The binder covered a surface of the bacterial DUF1456 domain-containing protein where helices and neighbouring loops present hydrophobic side chains among many lysines and arginines. The binder itself was a three-helix minibinder of 67 residues. Every structure and binding effect described here was predicted by computation, not measured.

Target sequence: MKNNDILRRLRYVFDFNDTKMIAIFRHADLSVNREQVSAWLKKDDAEDFVNCNDFTLASFLNGLIVERRGKREGPLPEAEKKINNNIILKKLKIALAFQAEDLLRVLSLAGFRLSKHELSAFFRKADHKHHRQCKDQVIRNFLQGLQQELRPQSHVDQRDSLDAGKPKAYHWPRS

Starting binder sequence: GAEELLEELLEQVIEEAEAFGKGYLEYLLDDTREELFRRAKEQGISDERAEEMFEYIREIARKKFLN

Co-folded model of the target and the binder:
Amino acid sequence: MKNNDILRRLRYVFDFNDTKMIAIFRHADLSVNREQVSAWLKKDDAEDFVNCNDFTLASFLNGLIVERRGKREGPLPEAEKKINNNIILKKLKIALAFQAEDLLRVLSLAGFRLSKHELSAFFRKADHKHHRQCKDQVIRNFLQGLQQELRPQSHVDQRDSLDAGKPKAYHWPRS
Amino acid sequence: GAEELLEELLEQVIEEAEAFGKGYLEYLLDDTREELFRRAKEQGISDERAEEMFEYIREIARKKFLN
């Protein structure tokens, strides 16, 4: 899964416009312009496609943490020059203020079953004997489940009276 | 009881901060506070006592991870 695909999916899931995307990058001290954002959001067969490198995606995810949860005392986490799916999932967990149960619930919305033990293995330190590499399938299903939870209008017939008696699935602790 | 909840959540946030990185500590502490208050209410622990417990967790965790 390319970093561009993750960036495009996150833009859709959170319904960001270009101005918001630029502001999110700035939270991580990365100044970008609309042309760069547009190029990163292109599909890889587009003429003006630009590859989104690991540092750029890590910076966006750090910025997303700040956008959703605010700045805290101490330095921001440094954006990694190399990332993997474990780091991506970790940053998303923090940005969404998710407990393990929330992550498992969202994965199950996409039809992906994962035990709590299997999930915890993704969050262990890389040198821990029970550390497990998070595969693309996990990230793909997590983003799909998150889309279903946060963008129910992507299923055309789901808008009637959903707000009555339903918990606010996208109400974030720090929003 | 309250002492067991306190020790569990302190151990949990320390393990998370070690695994995720100390740069996430304050976000992890916010998440721990939410869990503490929810579970304290389930056990009949007052909000005032839960706040005292959280400040203890926060003080210990910050001392461990901040220079």
């Amino acid at each position: 899964m390319k970093n561009n695909d993750i960036l495009r999916r996150l833009r859709y899931v959170f319904d960001f416009n270009d101005t918001k995307m630029i502001a999110i990058f700035r939270h991580a001290d990365l100044s970008v312009n609309r042309e760069q954002v547009s190029a990163w959001l292109k599909k890889d067969d587009a003429e003006d496609f630009v590859n989104c490198n690991d540092f750029t995606l890590a910076s966006f995810l750090n910025g997303l943490i700040v956008e959703r949860r605010g700045k805290r005392e101490g330095p921001l986490p440094e954006a990694e020059k190399k990332i993997n799916n474990n780091i991506i999932l970790k940053k998303l967990k923090i940005a969404l203020a998710f407990q393990a149960e929330d992550l498992l619930r969202v994965l199950s919305l996409a039809g992906f079953r994962l035990s709590k033990h299997e999930l915890s293995a993704f969050f262990r330190k890389a040198d821990h004997k029970h550390h497990r590499q998070c595969k693309d399938q996990v990230i793909r299903n997590f983003l799909q489940g998150l889309q279903q939870e946060l963008r129910p209008q992507s299923h055309v017939d789901q808008r009637d009276s959903l707000d009555a008696g339903k918990p606010k699935a996208y109400h974030w602790p720090r929003s | 009881g309250a002492e067991e909840l306190l020790e569990e959540l302190l151990e949990q946030v320390i393990e998370e901060a070690e695994a995720f990185g100390k740069g996430y500590l304050e976000y992890l502490l916010d998440d721990t506070r939410e869990e503490l208050f929810r579970r304290a209410k389930e056990q009949g622990i007052s909000d005032e006592r839960a706040e005292e417990m959280f400040e203890y967790i926060r003080e210990i965790a910050r001392k461990k991870f901040l220079n």

In the starting model, the binder's F20 on helix 1 lay against target K90, K93, I94 and F123, and its Y24, Y27 and L28 on helix 2 gathered around the same I94. Binder D30 and D31 paired with target R72 and R69 respectively, while binder R58 and R62 on helix 3 reached target E73. Each candidate was a mutation of the running best, initially this starting design, and was compared with it.

Y27I, on helix 2, ranked far worse. The tyrosine had rested against target I65, R69, R72 and I94, with hydrogen bonds to the backbone of G70 and, from its own backbone, to R69. Isoleucine kept only the contact with R72, probably because a short, branched side chain cannot span the site. A new salt bridge between binder E15 and target R124 did not compensate.

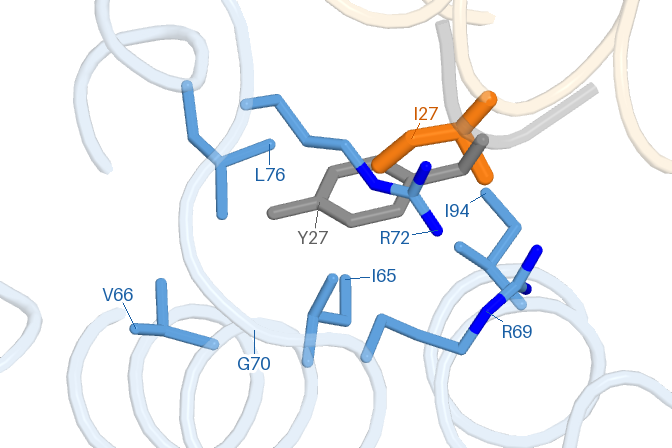
Y27I is shown near target I65, R69, G70, R72 and I94, with the old side chain in gray, the new one in orange and target residues in blue. Throughout, dashed lines are the polar contacts of just the one model drawn; the text counts only contacts that most of the models share.

R62N, on helix 3, left computed binding about the same. The arginine's salt bridge to target E73 disappeared, and asparagine found no lasting partner. That pairing apparently added little, perhaps because binder R58 also reached E73. The mutation was not kept.

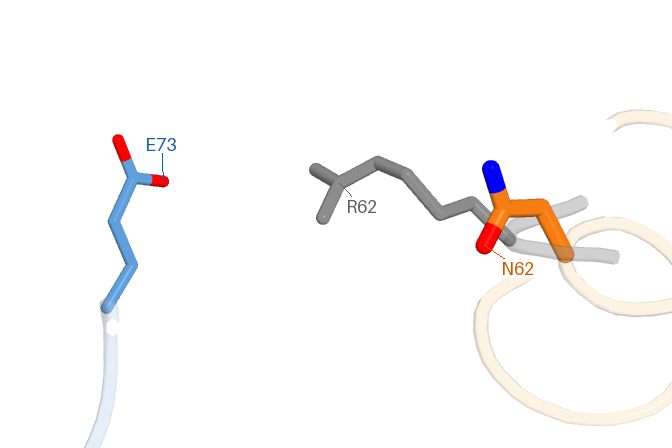
R62N is shown beside target E73.

With Y27E, computed binding went down sharply. Glutamate still lay against target R69, R72 and I94 and added a salt bridge to R72, but it lost I65 and the hydrogen bonds to R69 and G70. A complementary charge seemed a poor substitute for a ring that could reach both the hydrophobic surface and the loop backbone.

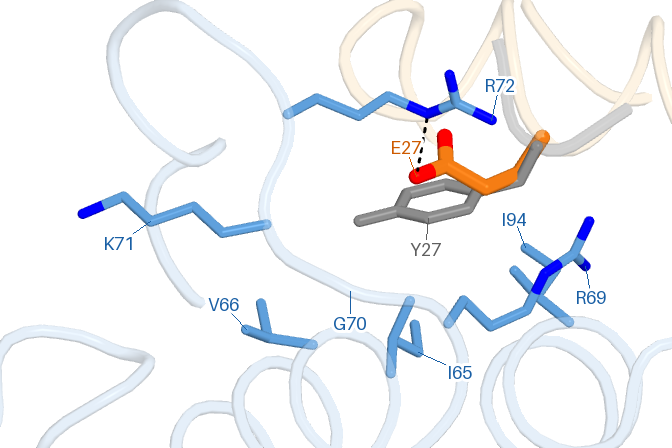
Y27E is shown among target I65, R69, G70, R72 and I94.

The A19L candidate ranked lower. Alanine on helix 1 had hydrogen-bonded through its backbone to target K90, whereas leucine lost that bond and leaned on target K125. The extra bulk may have nudged this part of the helix out of place.

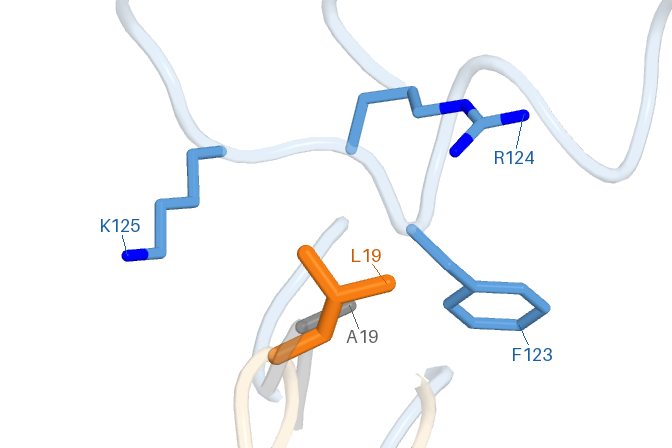
A19L is shown next to target F123, R124 and K125.

D31H, on helix 2, was predicted to bind much more weakly. Histidine gave up the aspartate's salt bridge to target R69, settling against target A97 and Q99 and hydrogen-bonding to the backbone of F98. Binder D30 picked up R69 and binder R38 paired with target E101, yet these gains apparently could not replace an acid at position 31.

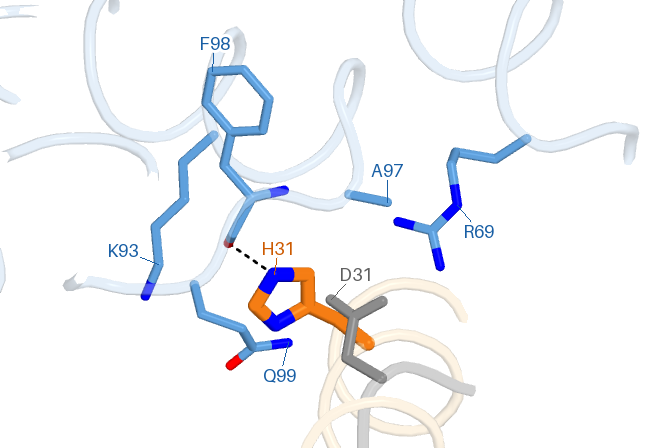
D31H is shown with target R69, A97, F98 and Q99.

D31E ranked worse. The charge was unchanged, but the longer side chain paired with target K93 instead of R69, and its backbone bonded to target Q99. Binder D30 again took up R69. Together with the histidine result, this suggested that the position needed aspartate's short reach as well as its charge.

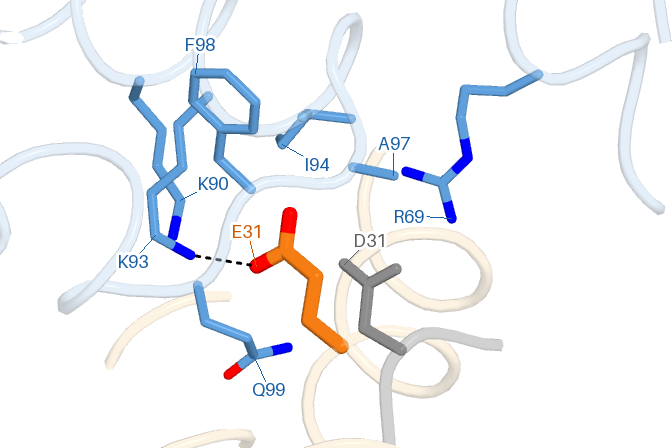
D31E is shown with target R69, K93 and Q99.

The Y27L candidate was expected to be a far weaker binder. Leucine preserved contact with target R69, R72 and I94, but like isoleucine and glutamate it lost I65 and the hydrogen bonds to R69 and G70. Hydrophobicity alone seemed insufficient without tyrosine's length, flat ring and hydroxyl.

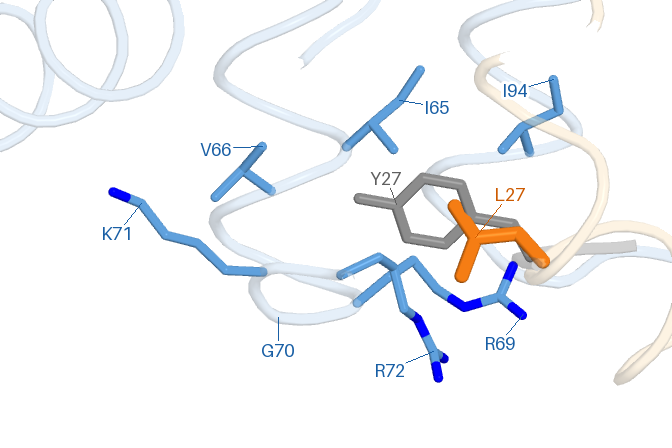
Y27L is shown amid target I65, R69, G70, R72 and I94.

D30V, on helix 2, lowered computed binding. Aspartate had formed a salt bridge with target R72, while valine only grazed R69 and R72. Losing a negative charge beside these arginines was the likely cost, and the starting design remained the running best.

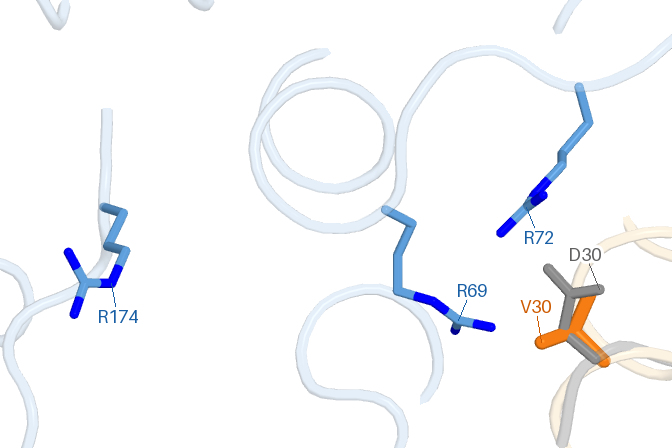
D30V is shown near target R69 and R72.

E26F ranked better and became the running best. The glutamate on helix 2 had touched target R72 but sat close to the negative charge of target E73. Phenylalanine lay along R72, E73 and G74 of that loop, plausibly both relieving repulsion and covering more surface. Nearby, binder Y24 traded its packing against target I65 for packing against K91.

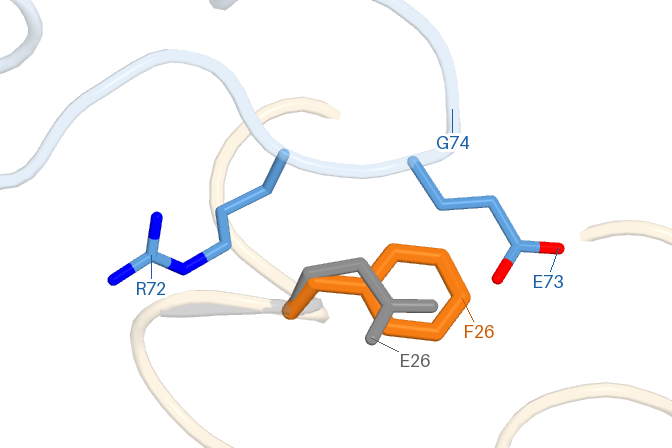
E26F is shown alongside target R72, E73 and G74.

R39K, made on the design carrying E26F, ranked about the same and was not kept. Neither arginine nor lysine at this helix 2 position held a steady contact with the target, which fit the unchanged result.

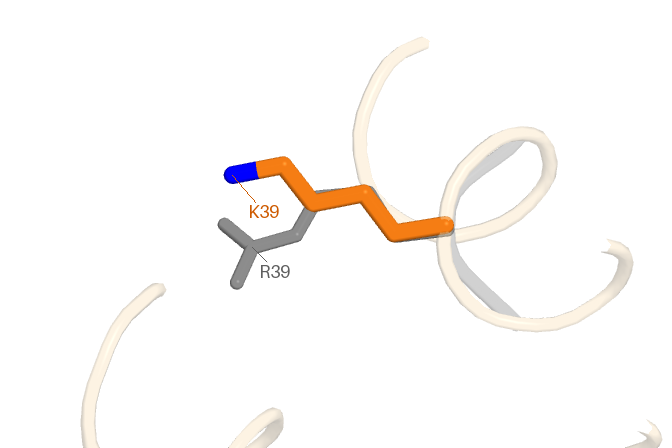
R39K is shown with no target residue close enough to draw.

Y24L was predicted to bind more tightly, making E26F+Y24L the running best. Leucine on helix 2 stayed against target P77 and I94 but gave up the tyrosine's packing and hydrogen bond with K91. Elsewhere, binder E15 settled against target R124 and K125 and bonded to the K125 backbone. Binder F20 lost touch with target K93 and I94, and binder Y27 lost its backbone bond to target R69. The smaller side chain may have let the binder seat itself differently, though this mix of gains and losses pointed to no single cause.

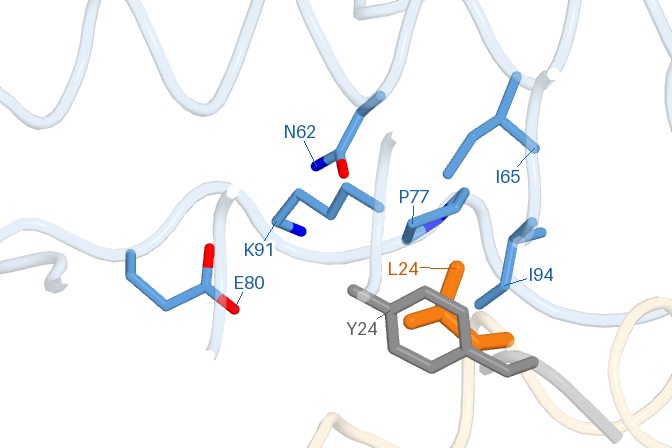
Y24L is shown among target I65, P77, K91 and I94.

R39K, tried now on E26F+Y24L, made no appreciable difference to the ranking and was set aside. As before, both side chains carried a positive charge and neither engaged the target consistently.

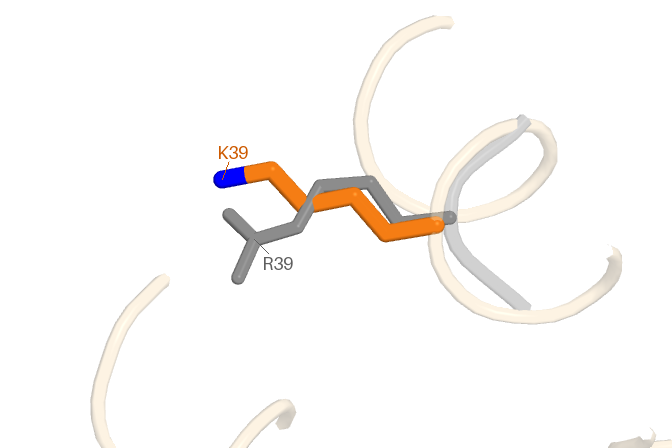
R39K is shown without target residues, as none lay near enough.

With E3Q, computed binding held roughly level. This position near the start of helix 1 had no stable target contact before or after, so its charge seemed unimportant to the interface. The running best was unchanged.

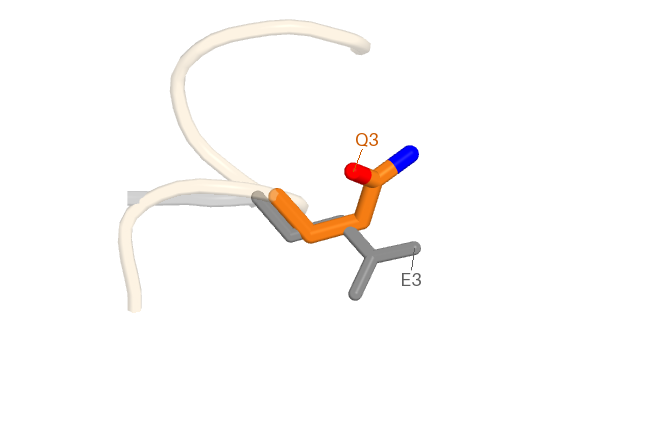
E3Q is shown with no target residue in drawing range.

G23E ranked lower. Glycine on helix 2 had only brushed target P75, L76 and P77, while glutamate pressed against L76 and P77. The added contact did not itself explain the drop, but a charged group may have been costly against this nonpolar stretch of loop.

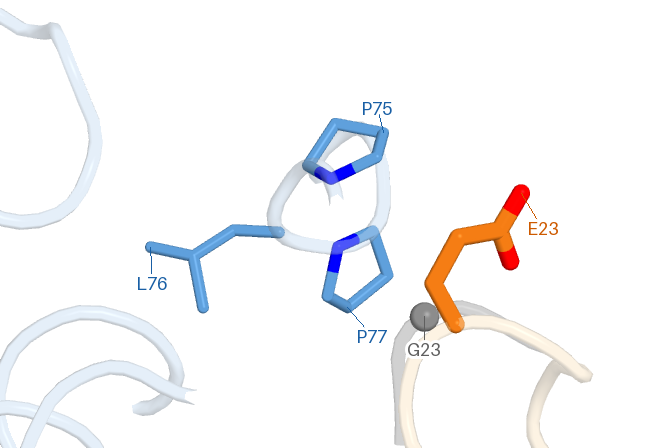
G23E is shown beside target P75, L76 and P77.

The D30K candidate was expected to be a weaker binder. In the running best, the aspartate bridged to both target R69 and R72. Lysine lost those pairings and put a positive charge near R69, while binder F26 lost contact with target E73 and binder D31 lost its backbone bond to target Q99. As with valine, the result suggested that these arginines favored an acidic partner.

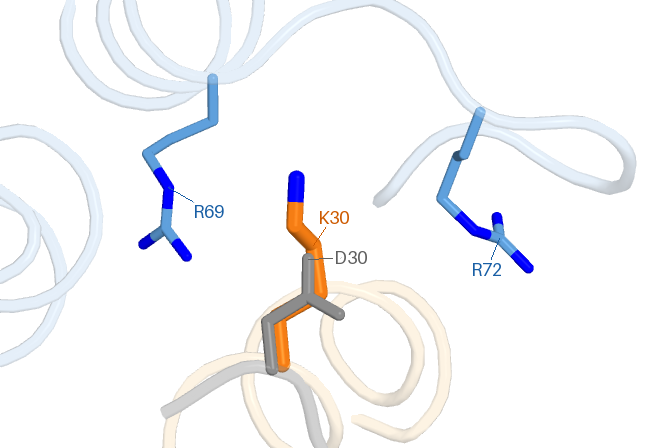
D30K is shown with target R69 and R72.

L24V ranked on a par with the running best, so leucine stayed. Valine touched the same target residues, P77 and I94, suggesting that either aliphatic side chain could serve. Binder Y27 regained its backbone bond to target R69 without evident benefit.

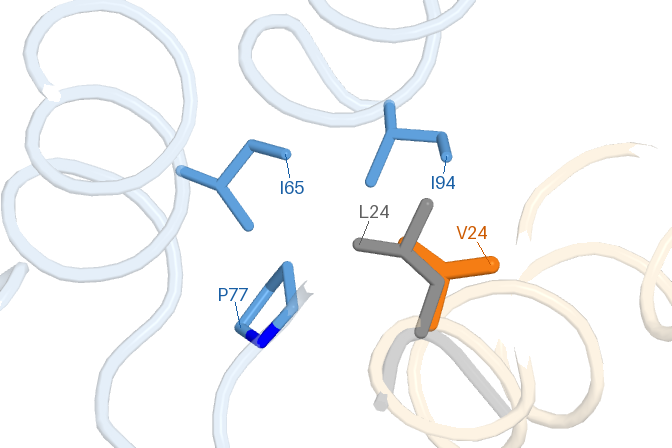
L24V is shown near target I65, P77 and I94.

The best design overall was E26F+Y24L, which ranked far better than the start and had a confidently predicted interface.

Final binder sequence: GAEELLEELLEQVIEEAEAFGKGLLFYLLDDTREELFRRAKEQGISDERAEEMFEYIREIARKKFLN

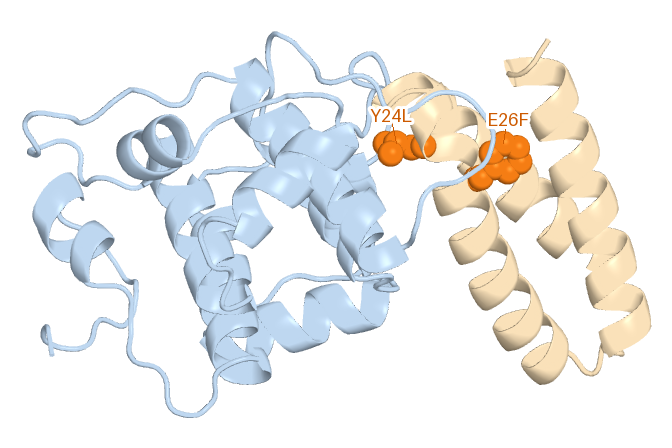
The whole final complex is shown with the target in pale blue, the binder in pale orange and the side chains changed by E26F+Y24L as orange spheres.

The predictions favored a binder that used helix 2 to cover the hydrophobic patch at target I65, P77 and I94 and to pair acids with the adjoining arginines. On the binder, that meant tyrosine at 27, a compact aliphatic residue such as leucine or valine at 24, phenylalanine at 26 against the target loop, and aspartates at 30 and 31. Binder F20 and L28 added hydrophobic contact, and binder E15, E16 and E18 paired with target R124, K90 and K125 respectively, although none of these was tested by mutation. The changes tried at binder positions 3, 39 and 62 mattered little. The predictions argued against replacing the tyrosine at 27 with an aliphatic or acidic residue, removing or reversing the charge at 30, lengthening or losing the acid at 31, and putting leucine at 19 or glutamate at 23 in place of the small residues there.